User: How does a binder grip a mostly helical surface where hydrophobic side chains lie among arginines and glutamates? The target is a DUF5405 domain-containing protein, and the mutations are all in an 83-residue minibinder.

Target: MRVSINSSYSVLALESNEPGKPQKLALEKSGWQEIDGVREQVPVTMAVYDSRILLIRDLASDVIGQLVFRGQMNNVTSFVAETRRIAELAEFALLELAKSQAKNG

Starting binder: SKEIRKDADFDDANDLEIYLAVIDVVEKVMQPVFKKEASSSESIAEILQKLLRIMDEALLRYLESGDKSEEELEKILQEAIKQ

Modelled complex:
């Protein structure tokens, strides 16, 4: 079960090994592969989490780090605003994921 | 072969609120630091990379603390800045 955070990131619920155990979550980022001269966009797993807040932290660090690296972020206000925005998008996606799992149960 | 990252015990109902609280306190605490750094030879990119590291460290320490008050978070952030 996969839910989009935005065009570049998604979250995936992984099957639990045992009933009643905390759900594991994968954070995925769009990457590119070139196969036989054709570029295609594929999801790449960044990490697997037991913790929603650590997933959100890693997502925000990746998003902000890329903006800084590309020279697209140049002040604290933008840093705070973009970090807040991506955290809120992630929360929305995690809520949608939880709703879809409840329908299956 | 996926890595599993585990967290300390904390209340899931407050996950986003905890992260947003860290962001709010970071904004308040880092204004003087950013004024000082802006007058130095460091690039904006270097300053923001430092802030990312400070925020990540502070979040982890805050999650592990038994004290979830805003005062504890401010203390943690100020200690991380001194590094």
């Amino acid at each position: 079960m996969r839910v989009s955070i935005n065009s570049s990131y998604s979250v995936l619920a992984l099957e639990s090994n045992e009933p009643g155990k905390p759900q594991k979550l994968a954070l995925e980022k769009s990457g590119w592969q070139e196969i036989d001269g054709v570029r295609e966009q594929v999801p790449v797993t960044m990490a697997v989490y037991d913790s929603r807040i650590l997933l959100i932290r890693d997502l925000a660090s990746d998003v902000i780090g890329q903006l800084v690296f590309r020279g697209q972020m140049n002040n604290v206000t933008s840093f705070v605003a973009e970090t807040r925005r991506i955290a809120e998008l992630a929360e929305f996606a995690l809520l949608e994921l939880a709703k879809s799992q409840a329908k299956n149960g | 072969s996926k890595e599993i990252r585990k967290d300390a015990d904390f209340d899931d109902a407050n996950d986003l609120e905890i992260y947003l609280a860290v962001i709010d306190v970071v904004e308040k605490v880092m204004q003087p630091v950013f004024k000082k750094e802006a007058s130095s030879s460091e690039s904006i990119a270097e300053i923001l990379q430092k802030l990312l590291r400070i925020m990540d460290e502070a979040l982890l320490r805050y999650l592990e603390s038994g004290d979830k008050s805003e005062e504890e978070l401010e203390k943690i952030l100020q200690e991380a800045i001194k590094q």

Reply: It has to cover the greasy patches without burying charges that lack a partner. The starting design, our first incumbent, lays two helices across the site. Every structure here is computed, and each verdict on binding is a prediction from the modelled interface, not a measurement.

User: Is binding lost with isoleucine 23 to tyrosine plus aspartate 24 to tyrosine?

Reply: Yes, predicted binding declines. In the incumbent's first helix, Ile23 rests on the target's Val80, Thr83 and Arg84, while Asp24 forms a salt bridge with that arginine. The mutant cannot be placed reliably, so crowding and loss of charge are only plausible causes.

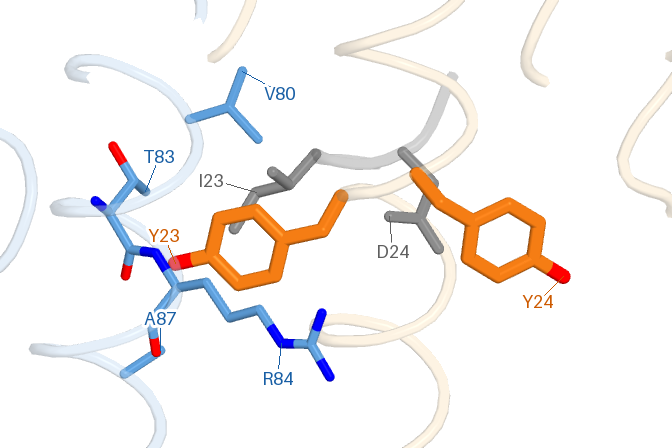
Isoleucine 23 to tyrosine and aspartate 24 to tyrosine near target Val80, Thr83 and Arg84, with old side chains gray, new ones orange and target residues blue. Dashes in these pictures mark polar contacts in a single prediction; the text goes by what most predictions agree on, which may be fewer bonds.

User: What do glutamate 3 to isoleucine and lysine 6 to arginine do to affinity?

Reply: Nothing meaningful; predicted affinity holds steady. Neither original loop residue has a lasting target contact. Ile3 gains a backbone hydrogen bond to target Val48, and Arg6 a salt bridge to target Asp50, but these may merely replace bonds to water. Neither mutation is kept.

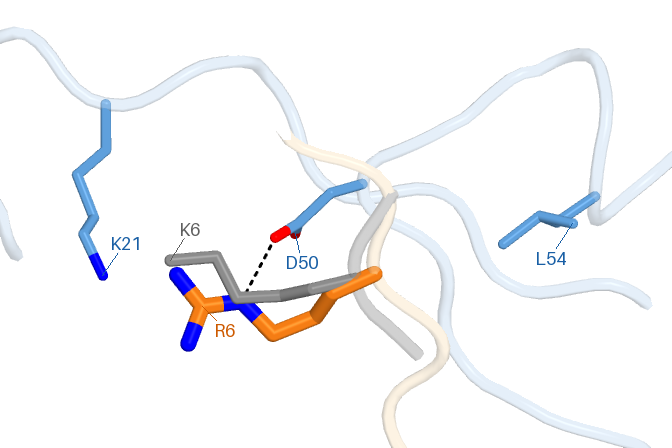
Lysine 6 to arginine near target Lys21, Asp50 and Leu54.

User: Briefly: leucine 52 to isoleucine and binding?

Reply: It improves predicted binding, giving a new incumbent. In the second helix, Leu52 touches target Ile64 and Phe79. Isoleucine keeps both and adds Ser61, while binder Leu48 picks up target Asn74. Branching closer to the backbone seems to fit this surface better at the same size.

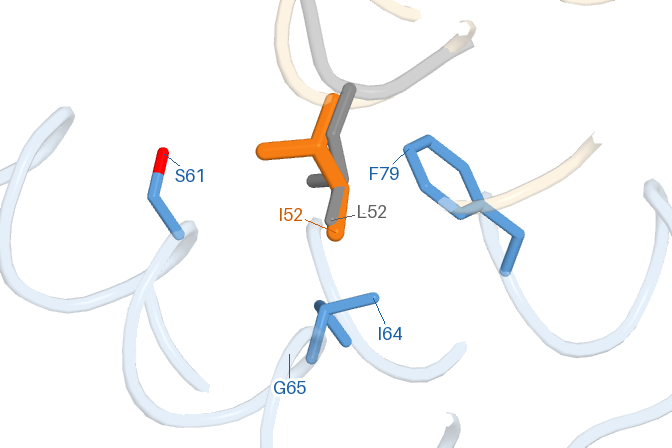
Leucine 52 to isoleucine beside target Ser61, Ile64 and Phe79.

User: Is the mutant with tyrosine 19 to methionine and leucine 59 to tryptophan a stronger binder than the incumbent?

Reply: No, it is predicted to be far weaker, with no dependable bound arrangement. Binder Tyr19 lies against target Ile53, Ile56, Arg57, Thr83 and Ala87, and binder Leu59 shares Ile53 and Arg57. Removing a ring from one helix and adding bulk to the other could each spoil that fit.

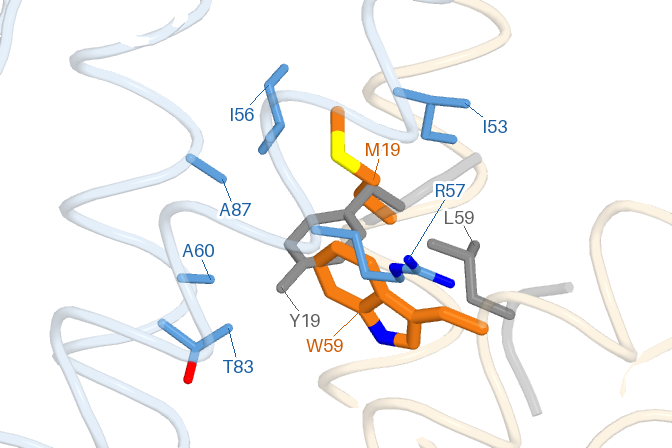
Tyrosine 19 to methionine and leucine 59 to tryptophan around target Ile53, Ile56 and Arg57.

User: Would leucine 16 to glutamate leave it binding any differently?

Reply: Yes, far more weakly in the prediction. Leu16, in the first helix, covers target Ala87 and Glu91. The mutant's placement is uncertain, but glutamate would probably trade hydrophobic contact for repulsion from Glu91. Leucine stays.

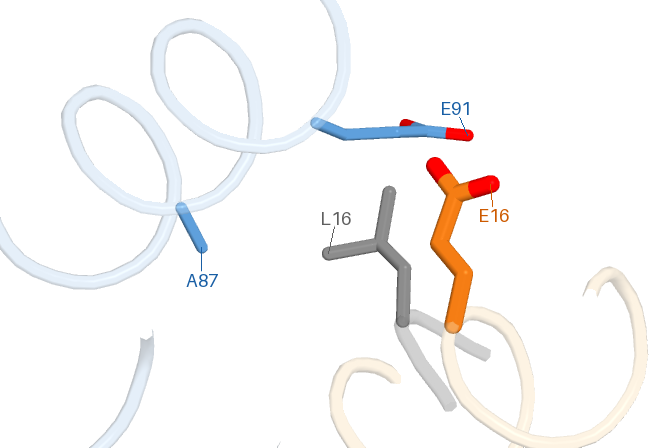
Leucine 16 to glutamate beside target Ala87 and Glu91.

User: How would you characterise the impact on the bound state of tyrosine 19 to histidine, glutamate 27 to aspartate and leucine 51 to aspartate?

Reply: The modelled bound state is greatly destabilised, and no convincing pose emerges. In the incumbent, Tyr19 fills its broad patch, Glu27 leans on target Val80 and Leu51 on target Phe79. A carboxylate facing that phenyl ring looks costly, though any of the mutations could contribute.

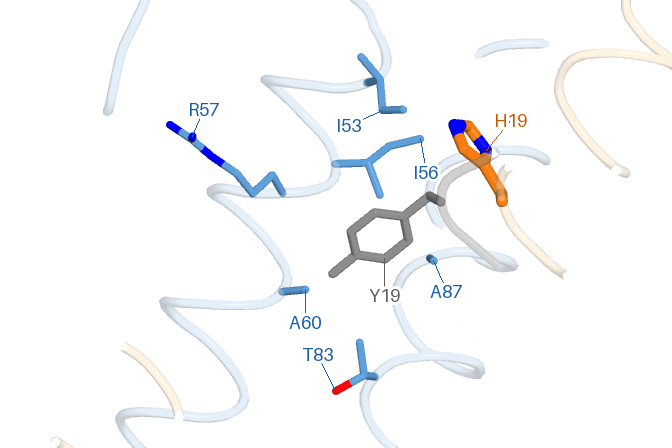
Tyrosine 19 to histidine near target Ile53, Ile56 and Thr83, with the mutant laid onto the earlier pose.

User: Is binding lost with isoleucine 44 to phenylalanine?

Reply: Yes, it is expected to decline. Ile44, in the second helix, touches target Asn74, and the ring also reaches Met73 and Asn75 in that loop. However, binder Ile52 loses target Ser61 and Phe79, suggesting that the bulk shifts the helix.

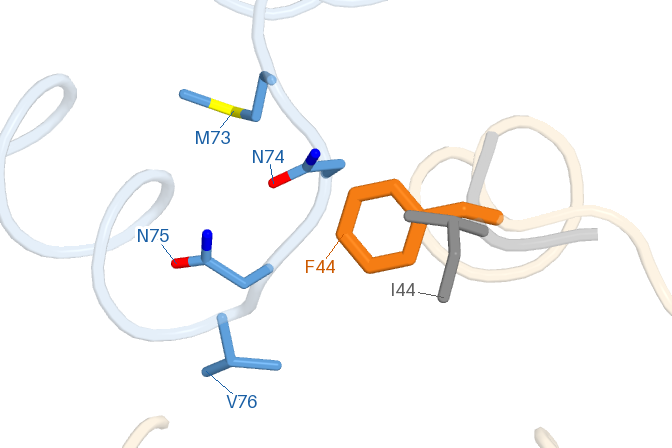
Isoleucine 44 to phenylalanine beside target Met73, Asn74 and Asn75.

User: What do glutamine 31 to methionine and leucine 59 to phenylalanine do to affinity?

Reply: They lower predicted affinity. Met31 still touches target Val76 but lacks the amide that hydrogen-bonds to Thr77. Phe59 keeps target Ile53 and Arg57, while binder Ile18 loses the former and binder Leu60 gains the latter. The missing bond or the rearranged packing may be responsible.

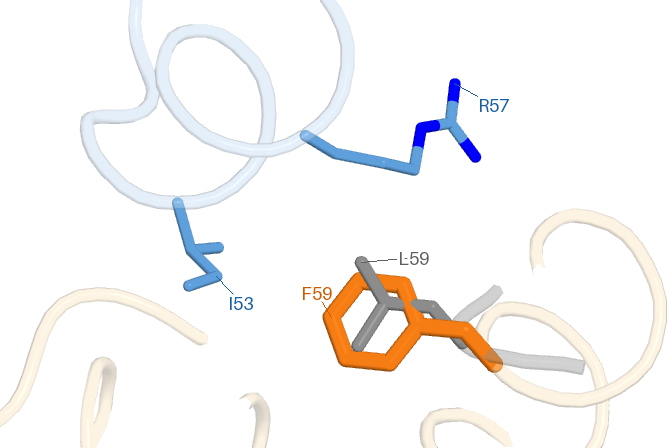
Leucine 59 to phenylalanine beside target Ile53 and Arg57.

User: Briefly: lysine 2 to arginine with leucine 20 to methionine, and binding?

Reply: No predicted effect, so the incumbent stands. Binder position 2 has no stable partner either way. Met20 retains leucine's contact with target Arg84 and extends to Glu88, with no evident benefit.

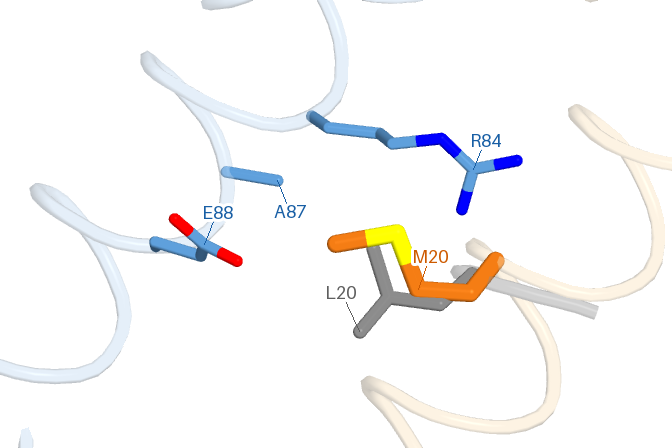
Leucine 20 to methionine near target Arg84, Ala87 and Glu88.

User: Do lysine 2 to glycine, leucine 20 to isoleucine and isoleucine 52 to leucine make a stronger binder?

Reply: No, a weaker one by prediction. Gly2 has no lasting contact, Ile20 still meets target Arg84, and binder Leu60 gains target Arg57. Leu52 gives up target Ser61, and since it undoes an earlier gain, it is a likely contributor.

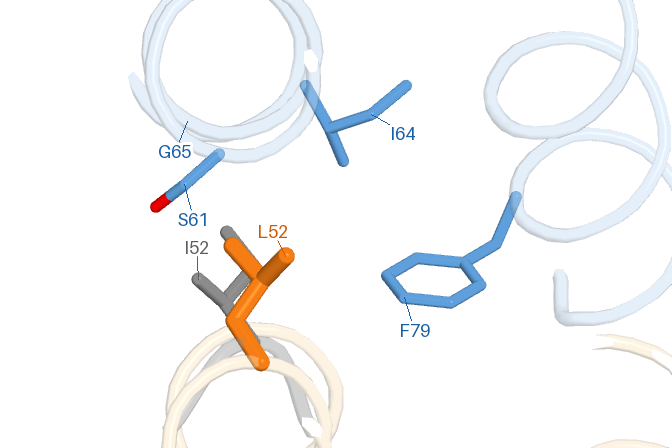
Isoleucine 52 to leucine beside target Ser61, Ile64 and Phe79.

User: Would arginine 5 to lysine, lysine 6 to asparagine and aspartate 15 to proline make it bind differently?

Reply: Yes, more strongly in the model, and all are carried forward. Pro15, early in the first helix, swaps a salt bridge with target Arg52 for packing and keeps Ile53. In the loop, Asn6 now settles against target Ser51 and Leu54, and Lys5 grazes target Asp50 and Leu54. Binder Lys2 and Ile4 gain backbone hydrogen bonds to target Val48, and binder Glu3 pairs with target Lys24. Together the mutations appear to dock the loop.

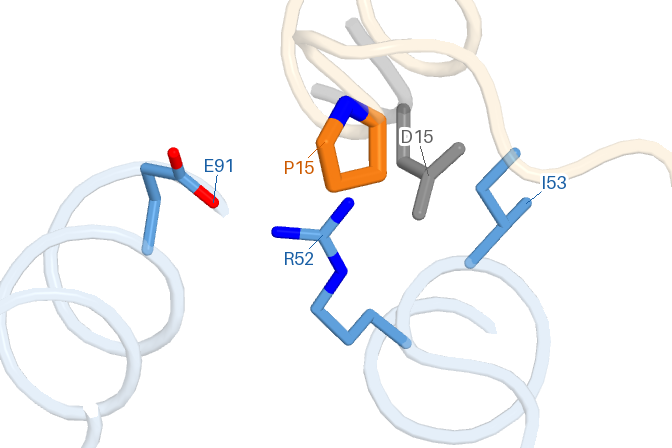
Aspartate 15 to proline near target Arg52, Ile53 and Glu91.

User: How does asparagine 6 to isoleucine affect the bound state?

Reply: It is predicted to be severely destabilised. Where Asn6 meets target Ser51 and Leu54, isoleucine only brushes Asp50. Binder Ile4 and Leu16 also lose target Leu54 and Glu88 respectively, although binder Gln31 regains target Val76. A branched hydrophobe may not suit the loop's docked shape.

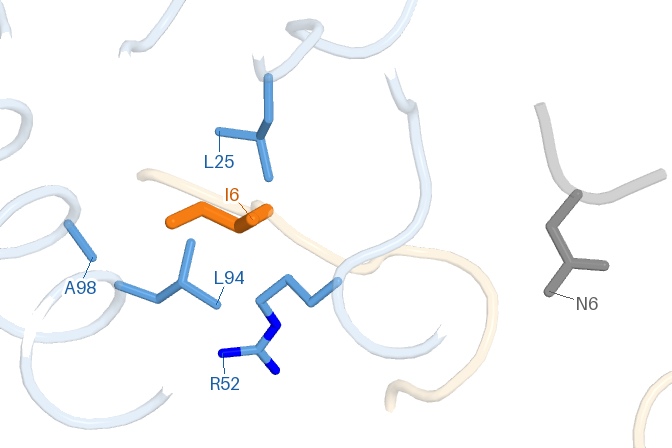
Asparagine 6 to isoleucine with target Leu25, Arg52 and Leu94, the old binder laid onto the new pose.

User: Is binding lost with phenylalanine 10 to tyrosine and isoleucine 44 to proline?

Reply: No, the prediction is a gain, and this mutant becomes the incumbent. Tyr10 makes a faint new contact with target Ile53, and Pro44 keeps target Asn74. Binder Gln31 recovers target Val76 and its hydrogen bond to Thr77, while binder Glu27 loses a salt bridge to target Arg84. Proline may suit the beginning of the second helix, but the contacts offer no clear explanation.

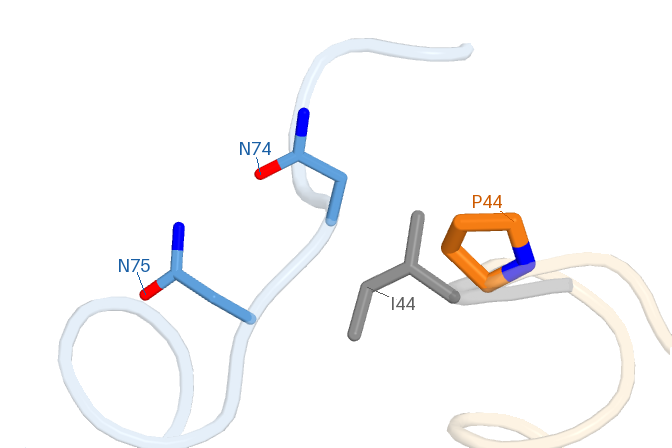
Isoleucine 44 to proline beside target Asn74 and Asn75.

User: What does leucine 20 to tryptophan do to affinity?

Reply: Computed affinity holds steady, and leucine remains. Tryptophan spreads from target Arg84 onto Ala87 and Glu88, but binder Leu16 loses those two while gaining target Ile56, and binder Tyr19 loses target Arg57. The ring seems mostly to redistribute contact.

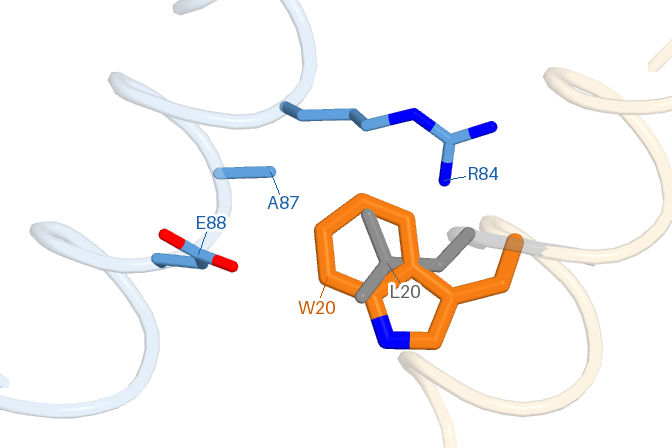
Leucine 20 to tryptophan near target Arg84, Ala87 and Glu88.

User: Briefly: tyrosine 19 to phenylalanine with isoleucine 23 to leucine, and binding?

Reply: They improve modelled binding, and both are kept. Phe19 retains target Ile56, Arg57, Thr83 and Ala87, and Leu23 retains target Val80, Thr83 and Arg84. Binder Ile4 and Ile52 actually lose some packing, so contacts don't explain the gain. Not burying a hydroxyl could help, as could leucine's greater preference for helices.

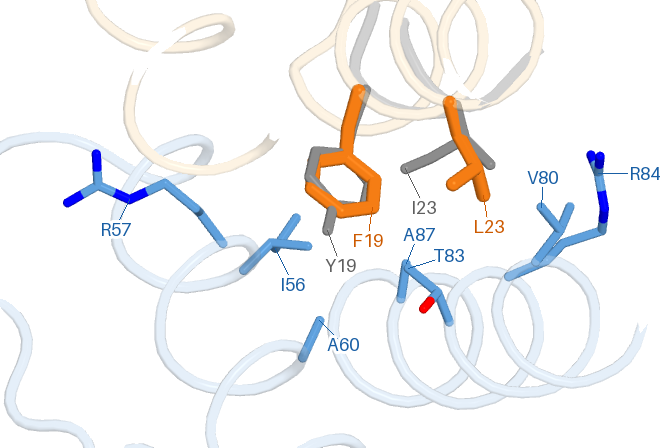
Tyrosine 19 to phenylalanine and isoleucine 23 to leucine among target Ile56, Val80, Thr83 and Arg84.

User: Is the mutant with aspartate 24 to tryptophan and methionine 55 to valine stronger than the incumbent?

Reply: No, it is predicted to be much weaker, and its pose is unresolved. Tryptophan cannot replace Asp24's salt bridge to target Arg84, and valine may fall short of target Phe79, which Met55 reaches. Either could matter.

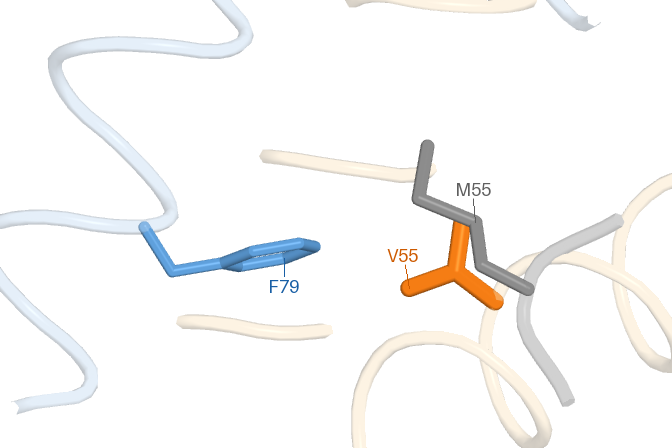
Methionine 55 to valine beside target Phe79.

User: Would aspartate 56 to glycine and leucine 60 to asparagine change how it binds?

Reply: Yes, it is expected to bind far more weakly. Asp56 hydrogen-bonds to target Arg57 and Ser61, whereas glycine scarcely meets the arginine and may loosen the second helix. Asn60 exchanges packing on target Leu54 for a hydrogen bond to Arg57, apparently too little compensation. Binder Leu16 and Phe19 lose contacts too.

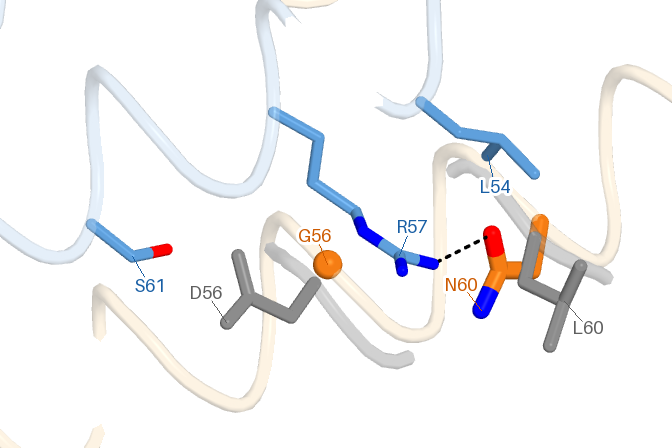
Aspartate 56 to glycine and leucine 60 to asparagine near target Leu54, Arg57 and Ser61.

User: How would you characterise the bound state after glutamate 3 to tyrosine and aspartate 12 to valine?

Reply: It is stabilised in the model, making this the incumbent. Neither acid holds a steady contact, whereas Tyr3 lies on target Ala47, and Val12 meets target Ile53 and makes a backbone hydrogen bond with Arg52. Binder Asp7 also gains target Tyr49 and a hydrogen bond to Asp50's backbone, despite their like charges. The loop appears better seated.

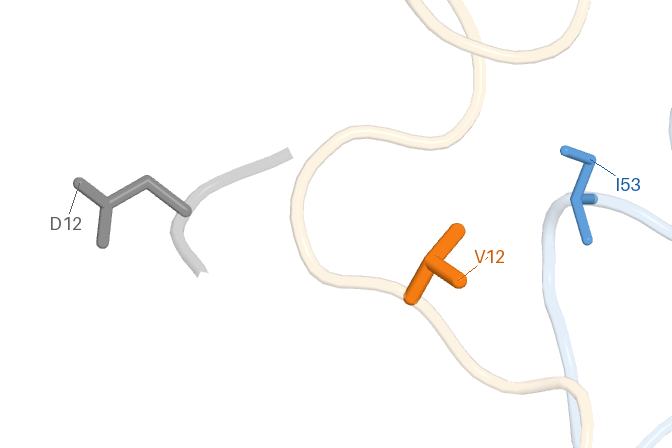
Aspartate 12 to valine beside target Ile53, with the old binder laid onto the new pose.

User: Is binding lost with aspartate 7 to tyrosine and isoleucine 18 to threonine?

Reply: No, predicted binding is preserved, though neither mutation is adopted. Tyr7 removes the like charge beside target Asp50 and reaches Leu54, but forfeits hydrogen bonding to Ser51. Thr18 still touches target Ile53, and binder Leu48 loses target Asn75. Gains and losses may cancel.

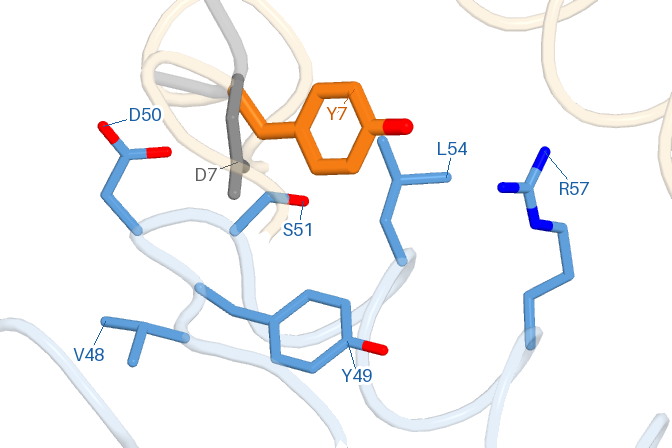
Aspartate 7 to tyrosine among target Tyr49, Asp50, Ser51 and Leu54.

User: Which design is best overall, and what does this target want?

Reply: The incumbent, predicted to bind far better than the start. It carries Tyr3, Lys5, Asn6, Tyr10, Val12, Pro15, Phe19, Leu23, Pro44 and Ile52.

Final binder: SKYIKNDADYDVANPLEIFLAVLDVVEKVMQPVFKKEASSSESPAEILQKLIRIMDEALLRYLESGDKSEEELEKILQEAIKQ

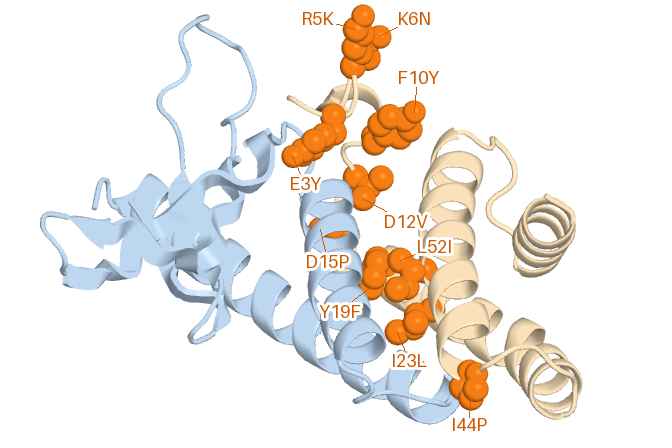
The final complex, target pale blue and binder pale orange, with side chains that differ from the start as orange spheres.

The predictions favor a closely fitted hydrophobic face. On the binder's first helix, that means Leu16, Phe19 and Leu23 over the target's Ile56, Val80, Thr83 and Ala87. On the second, Leu48, Leu51, Ile52 and Met55 surround target Phe79, while Leu59 covers target Ile53.

They also favor keeping the binder's polar partners: Asp24 for target Arg84, Gln31 for target Thr77, and Asp56 for target Arg57 and Ser61. Prolines at binder positions 15 and 44 appear in improved designs, as does a loop bearing Tyr3, Asn6 and Val12 along target Ala47 to Leu54. Of these, only Asn6 is tested alone.

They disfavor a negative charge at binder position 16, isoleucine at 6 and phenylalanine at 44, along with combinations that remove the ring at 19, enlarge 59, or discard the aspartates at 24 or 56. Larger side chains at 20 touch more of the target without improving predicted binding.